An exposed β-strand edge lined with acidic side chains poses a double problem for a binder: its backbone needs hydrogen-bond partners, and its carboxylates have to be accommodated as they lose contact with water. The site on the hydrogenase maturation factor HypA from Clostridia had such an edge, with a helix lying alongside it. The binder was a 67-residue minibinder. All structures and changes in binding described here came from computational prediction, and none was measured in the lab.

Target sequence: MHELALAQQLLQVVEQTARANRLKNVVEIKIVVGEMMAVVPEALEFSFQVISQNTVAQGAKLVIEEQQALNACPQCQETYPWLEYGYRCPSCSHLGGKIIQGRDFYIDYIEGDEASSDKS

Starting binder sequence: FRVRVRMRQSPDRWVEVEVTPRGAPDPPPVTVRIPMPRAEGGGSLAAMLALARRARREARRRLRARQ

Modelled complex:
Amino acid sequence: MHELALAQQLLQVVEQTARANRLKNVVEIKIVVGEMMAVVPEALEFSFQVISQNTVAQGAKLVIEEQQALNACPQCQETYPWLEYGYRCPSCSHLGGKIIQGRDFYIDYIEGDEASSDKS
Amino acid sequence: FRVRVRMRQSPDRWVEVEVTPRGAPDPPPVTVRIPMPRAEGGGSLAAMLALARRARREARRRLRARQ
């Protein structure tokens, strides 16, 4: 369900990009998924495969990069893994770090083959 | 042509298009990056895609000039 909604958003952007750049098909899409998004990559890939049928993105390879969630300590400026340490800095024990990455979902690139409409 | 479009919004906003000749691995691809001014507006997807189209046209022009 969560993965289906993300796949729908992804397809929308992919189709707009293909249209703007006159791509006749999309062959590869790379996305970055933050660890805190709690996405199951295989479920996202399956959802995208299903909804992309009969679109320019049918059959496209979905490359998923998972981005580690990191906190930054406001006291000593050290970055540390959110999953292992939560909000307590392992170096100085300061409580209340800020998430600096691993919360977002975004497209790295979209790649496809250009439609040859009026070539030279 | 094989076309790869990258779009970034943070920390800096830019669009980059790489165009690679199909079936000819010898010619290197051409990459064109256009920064998006901070100015105006919320930086809509449509604006970024218009920059991508410009970048693609310029990349294709450079490839054809090599031939």

In the starting design, the binder's first strand paired with the target strand running from Asp108 to Glu114. Binder Phe1, Val3 and Val5 made backbone hydrogen bonds, while Arg2, Arg4, Arg6 and Arg8 met the target's acidic side chains. The binder's helix laid Leu45 and Leu49 against the target's helix and extended Arg56 and Arg60 toward target Glu114. A script chose the mutations, and each candidate was built on the best design so far and compared with it.

Within the binder, the F1N change increased predicted affinity for the target. Phe1, at the N-terminus, had rested against target Glu114 and shared a backbone hydrogen bond with it. Asn1 preserved this arrangement and added a hydrogen bond of its own to Glu114, which binder Val3 now touched as well. An amide that can donate a hydrogen bond plausibly suited this acidic neighbour better than a phenyl ring. F1N was carried forward.

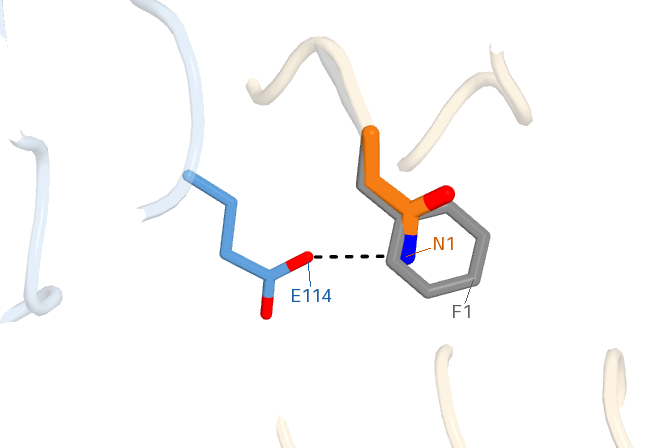
F1N beside target Glu114, with the old side chain in gray, the new one in orange and target residues in blue. In every panel, a dashed line is a polar contact in that particular model; the description keeps to bonds found in a majority of the models.

With R8A, predicted affinity diminished versus the best design so far. Arg8, on the binder's first strand, had formed a salt bridge with target Asp108 and a hydrogen bond to its backbone. Alanine made no lasting contact. Binder Arg6 and Met7 picked up contacts with target Asp108 and Ile107, but these apparently did not make up for the arginine, and the mutation was dropped.

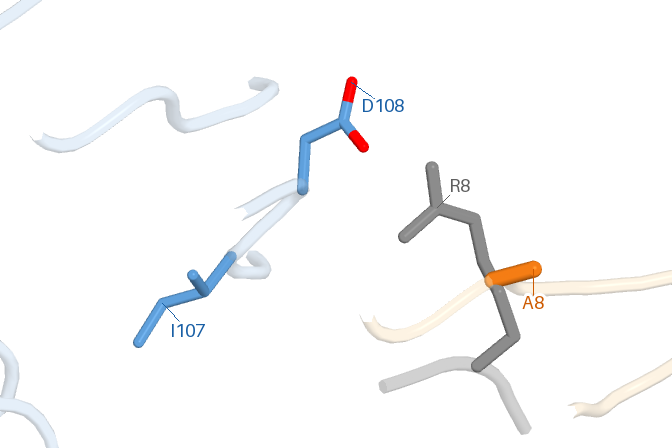
R8A with target Ile107 and Asp108.

R56E in the binder was expected to leave affinity for the target intact. From the binder's helix, Arg56 had hydrogen-bonded to the backbone of target Asn21 and paired with Glu114, while sitting close to the like charge of target Arg22. Glutamate gave up those interactions and put a negative charge near Glu114. Relief of one repulsion and a new backbone hydrogen bond from binder Met7 to target Asp108 may have offset the losses. Arg56 stayed.

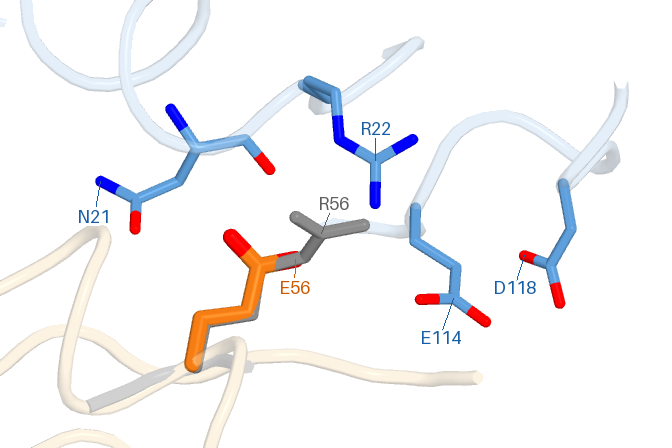
R56E with target Asn21, Arg22, Glu114 and Asp118.

The model suggested that R4Y left affinity for the target far lower than before. Arg4, in the middle of the paired strand, had lain against target Tyr109 and formed a salt bridge with Glu111. With tyrosine, the binder could not be placed reliably, so its contacts could not be read. Loss of the positive charge was a likely contributor, and the candidate was set aside.

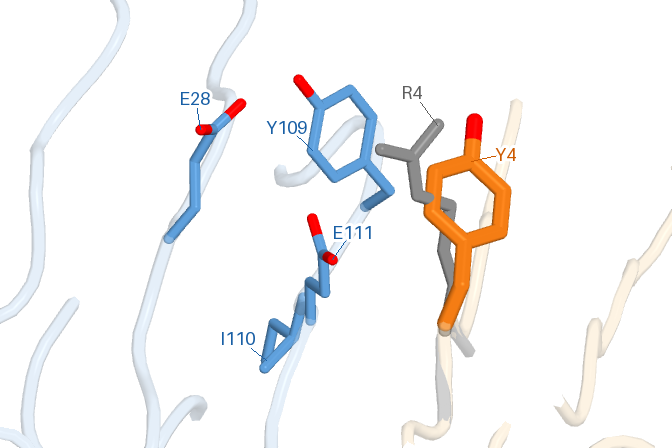
R4Y with target Glu28, Tyr109, Ile110 and Glu111.

Relative to the best design so far, A52S was predicted to bind better. Ala52, on the binder's helix, had only grazed target Asn21. Serine added a hydroxyl that hydrogen-bonded to this residue, seemingly turning a near miss into a useful polar contact with little extra bulk. A52S joined F1N in the design.

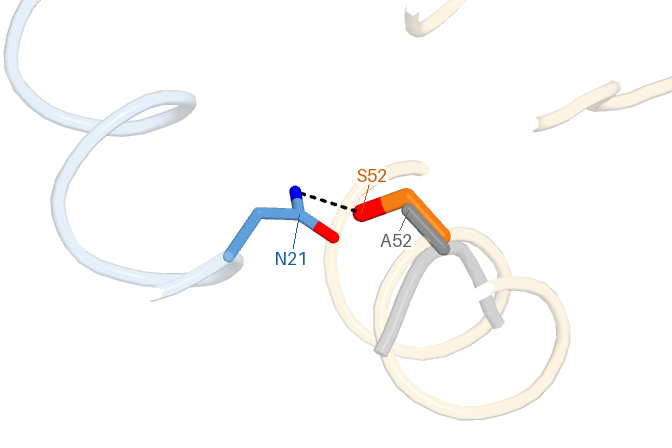
A52S beside target Asn21.

The R8Y change decreased the binder's computed affinity for the target. The salt bridge from Arg8 to target Asp108 disappeared, and tyrosine found no stable contact in its place. Since a small side chain and a large aromatic one had both fallen short, the position appeared to depend on charge more than size. Arg8 was kept.

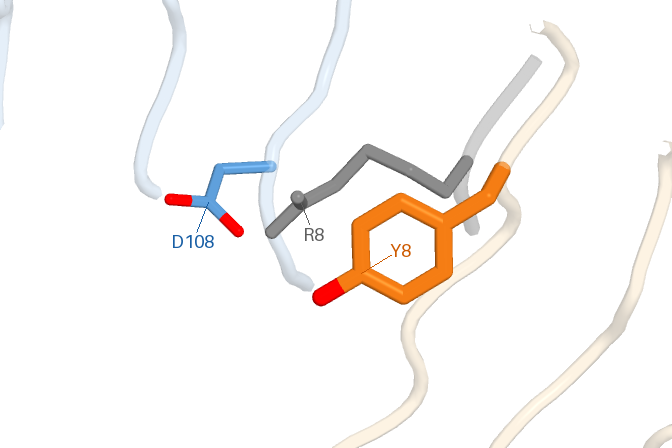
R8Y beside target Asp108.

With A47E, predicted affinity held at about the level of the best design so far. This position on the binder's helix had no persistent contact with the target as either alanine or glutamate, so the new charge presumably lay too far away to matter. The mutation was not adopted.

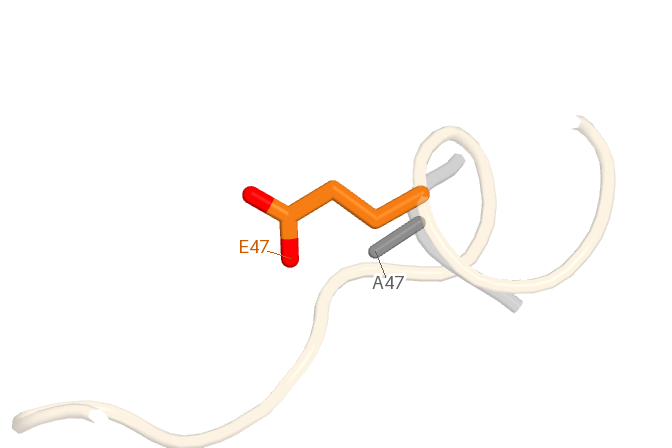
A47E, with no target residue close enough to be drawn.

R6T in the binder was expected to lower affinity for the target. Arg6 had reached from the first strand to form a salt bridge with target Asp108 and lie against Tyr109. Threonine generally favors β-strands, but it is short and neutral, and here it only brushed those residues. A new contact between binder Val5 and target Asn21 evidently did not compensate, and Arg6 remained.

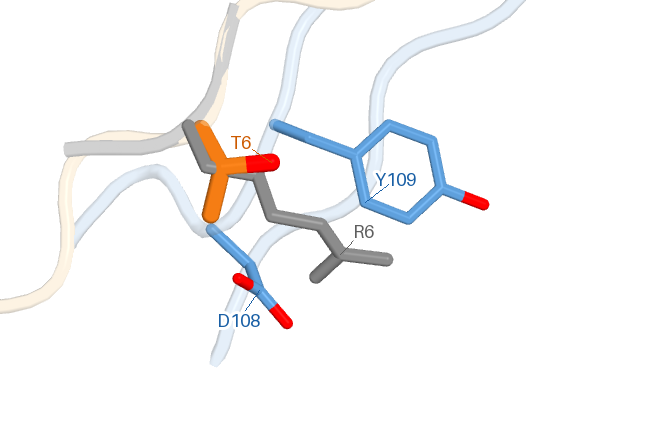
R6T with target Asp108 and Tyr109.

The model suggested that R53E left affinity roughly where it was. Arg53, on the binder's helix, had leaned on target Ala20 without a charged partner, and glutamate made only glancing contact with Ala20 and Asn21. With no salt bridge at stake, reversing the charge seemed to cost little. The design was left unchanged.

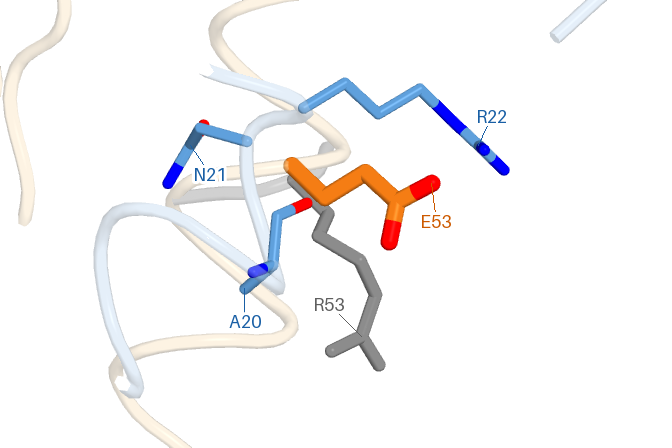
R53E with target Ala20, Asn21 and Arg22.

Compared with the best design so far, R4H was predicted to bind worse. Histidine on the binder's strand still lay against target Tyr109, but offered Glu111 a hydrogen bond where arginine had made a salt bridge. A shorter, mostly neutral side chain was probably a weaker partner for the carboxylate, and the mutation was discarded.

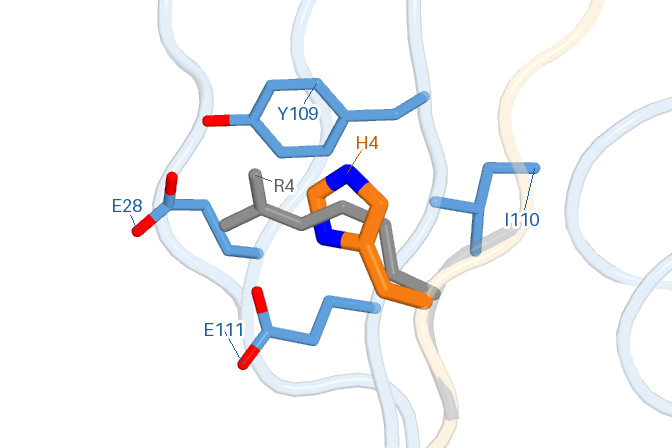
R4H with target Glu28, Tyr109, Ile110 and Glu111.

Within the binder, the R2K change did not appreciably alter predicted affinity. Arg2, at the start of the first strand, had touched target Val27, Glu111 and Gly112 and formed salt bridges with Glu111 and Asp113. Lysine kept only contact with Glu111, and binder Arg53 came away from target Ala20. Retaining a positive charge near the acidic patch may have been enough, although no neutral residue was tried here. Arg2 stayed in place.

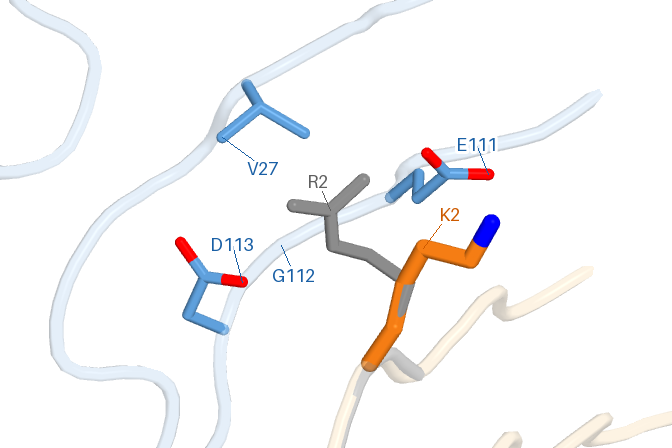
R2K with target Val27, Glu111, Gly112 and Asp113.

With R4M, predicted affinity fell far below that of the best design so far. Methionine is long and flexible like arginine, so it could in principle have covered target Tyr109, but it has no charge to offer Glu111. The model found no convincing binding arrangement, which suggested that length alone was insufficient at this strand position. The candidate was dropped.

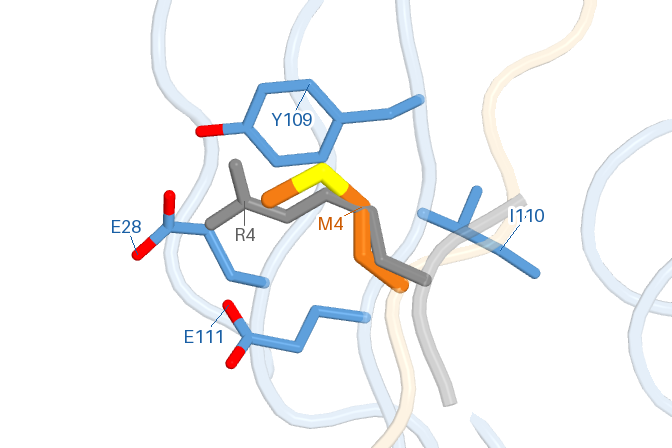
R4M with target Glu28, Tyr109, Ile110 and Glu111.

R22L in the binder was expected to lower affinity sharply. The binder's Arg22, in a loop, had formed a salt bridge with target Asp113, which leucine could not do. No dependable placement emerged for this candidate. The lost charge pair may have mattered, but so might a change in the loop's shape, and the contacts alone did not explain so large a fall. Arg22 was retained.

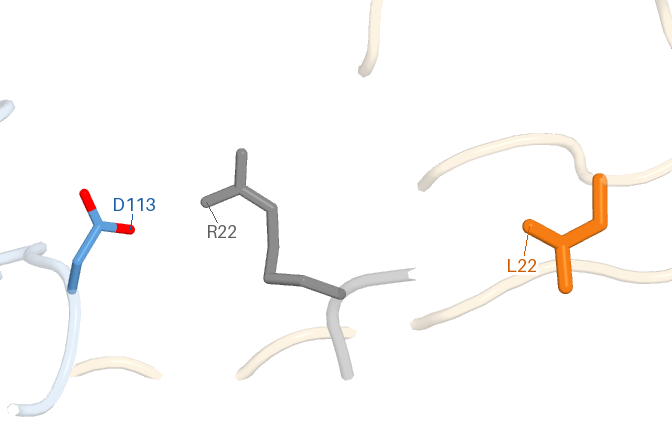
R22L near target Asp113, with the variant laid onto the earlier design's pose.

The model suggested that R56L left affinity about where it had been. Leucine on the binder's helix still rested against target Asn21, losing arginine's hydrogen bond to that backbone but also its repulsion with target Arg22. As with glutamate here, gains and losses may have roughly cancelled. The mutation was not carried forward.

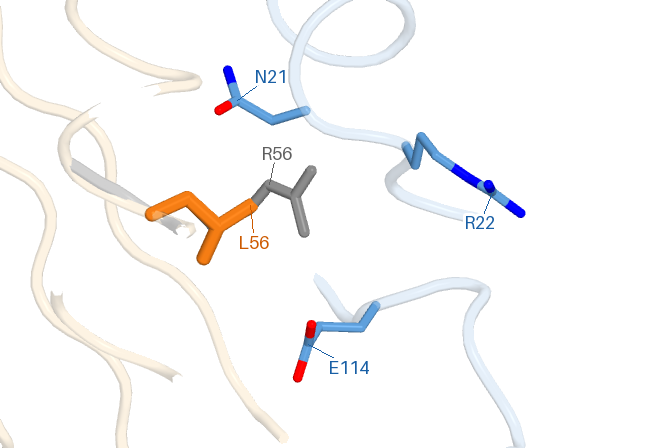
R56L with target Asn21, Arg22 and Glu114.

Relative to the best design so far, P28R was predicted to bind better. Neither proline nor arginine in this binder loop made sustained contact with the target, so the contacts did not explain the gain. Longer-range attraction to the acidic site or altered loop flexibility were possibilities only. P28R was kept alongside F1N and A52S.

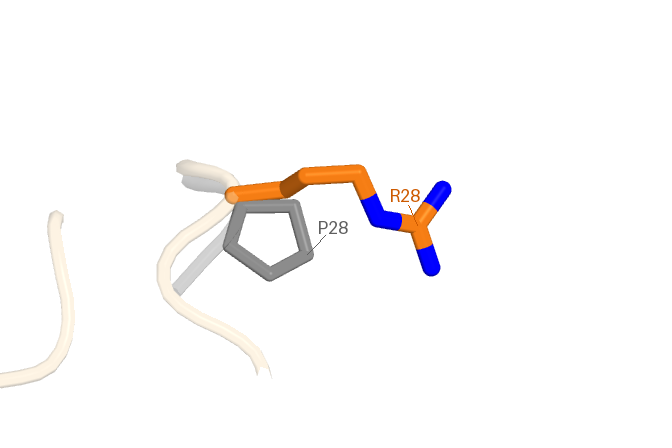
P28R, with no target residue near enough to be shown.

The R4L change decreased the binder's computed affinity for the target. Leucine stayed against target Tyr109 and Glu111 but lacked the salt bridge. Farther along the strand, binder Met7 gained contact with target Ile107 and a backbone hydrogen bond to Asp108, while Arg8 lost its bond to that backbone. Every replacement for Arg4 had given up the charge pair and fared worse, though the contacts did not show why tyrosine and methionine cost more than histidine and leucine. Arg4 stayed.

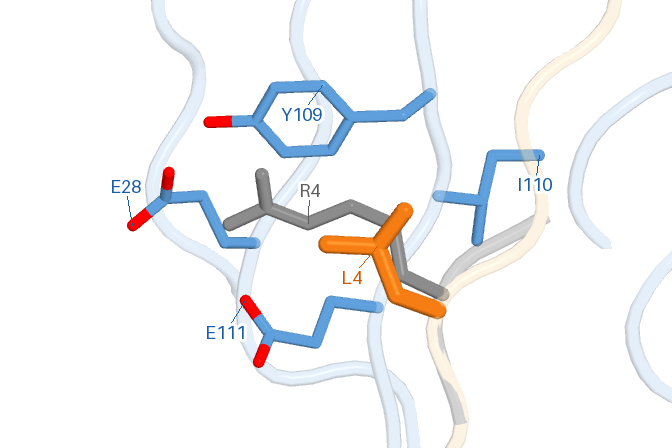
R4L with target Glu28, Tyr109, Ile110 and Glu111.

The best design overall was F1N+A52S+P28R. It was predicted to bind far better than the starting design, and its interface was modelled with confidence.

Final binder sequence: NRVRVRMRQSPDRWVEVEVTPRGAPDPRPVTVRIPMPRAEGGGSLAAMLALSRRARREARRRLRARQ

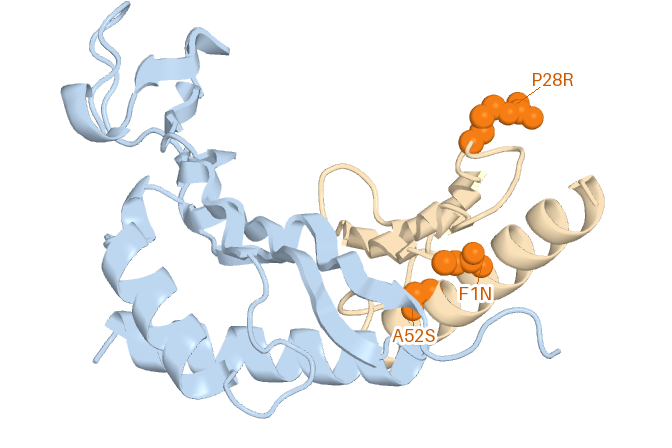
The final complex, with the target in pale blue, the binder in pale orange and the side chains that differ from the start as orange spheres.

Taken together, the predictions favored a binder that paired its backbone with target Ile110, Gly112 and Glu114 and met the strand's carboxylates with long, positively charged side chains. The clearest preference was for binder Arg4 across from target Tyr109 and Glu111, followed by Arg6 and Arg8 at Asp108. Binder Arg22 also appeared worth keeping, although its salt bridge to Asp113 was not among the final model's contacts. The neutral replacements tried at these positions, whether small, aliphatic or aromatic, were the changes to avoid.

Around that core, the predictions favored small hydrogen-bonding side chains where a partner was within reach: binder Asn1 for target Glu114 and Ser52 for Asn21. Arginine was preferred to proline at binder position 28, for reasons that remained unclear. Binder Val3, Val5, Leu45 and Leu49 supplied nonpolar contact on and around the target's helix, and Arg60 paired with Glu114, but none of these was varied. Position 2 accepted lysine, and helix positions 47, 53 and 56 tolerated even glutamate, so the predicted need for positive charge was concentrated opposite the target's acidic strand.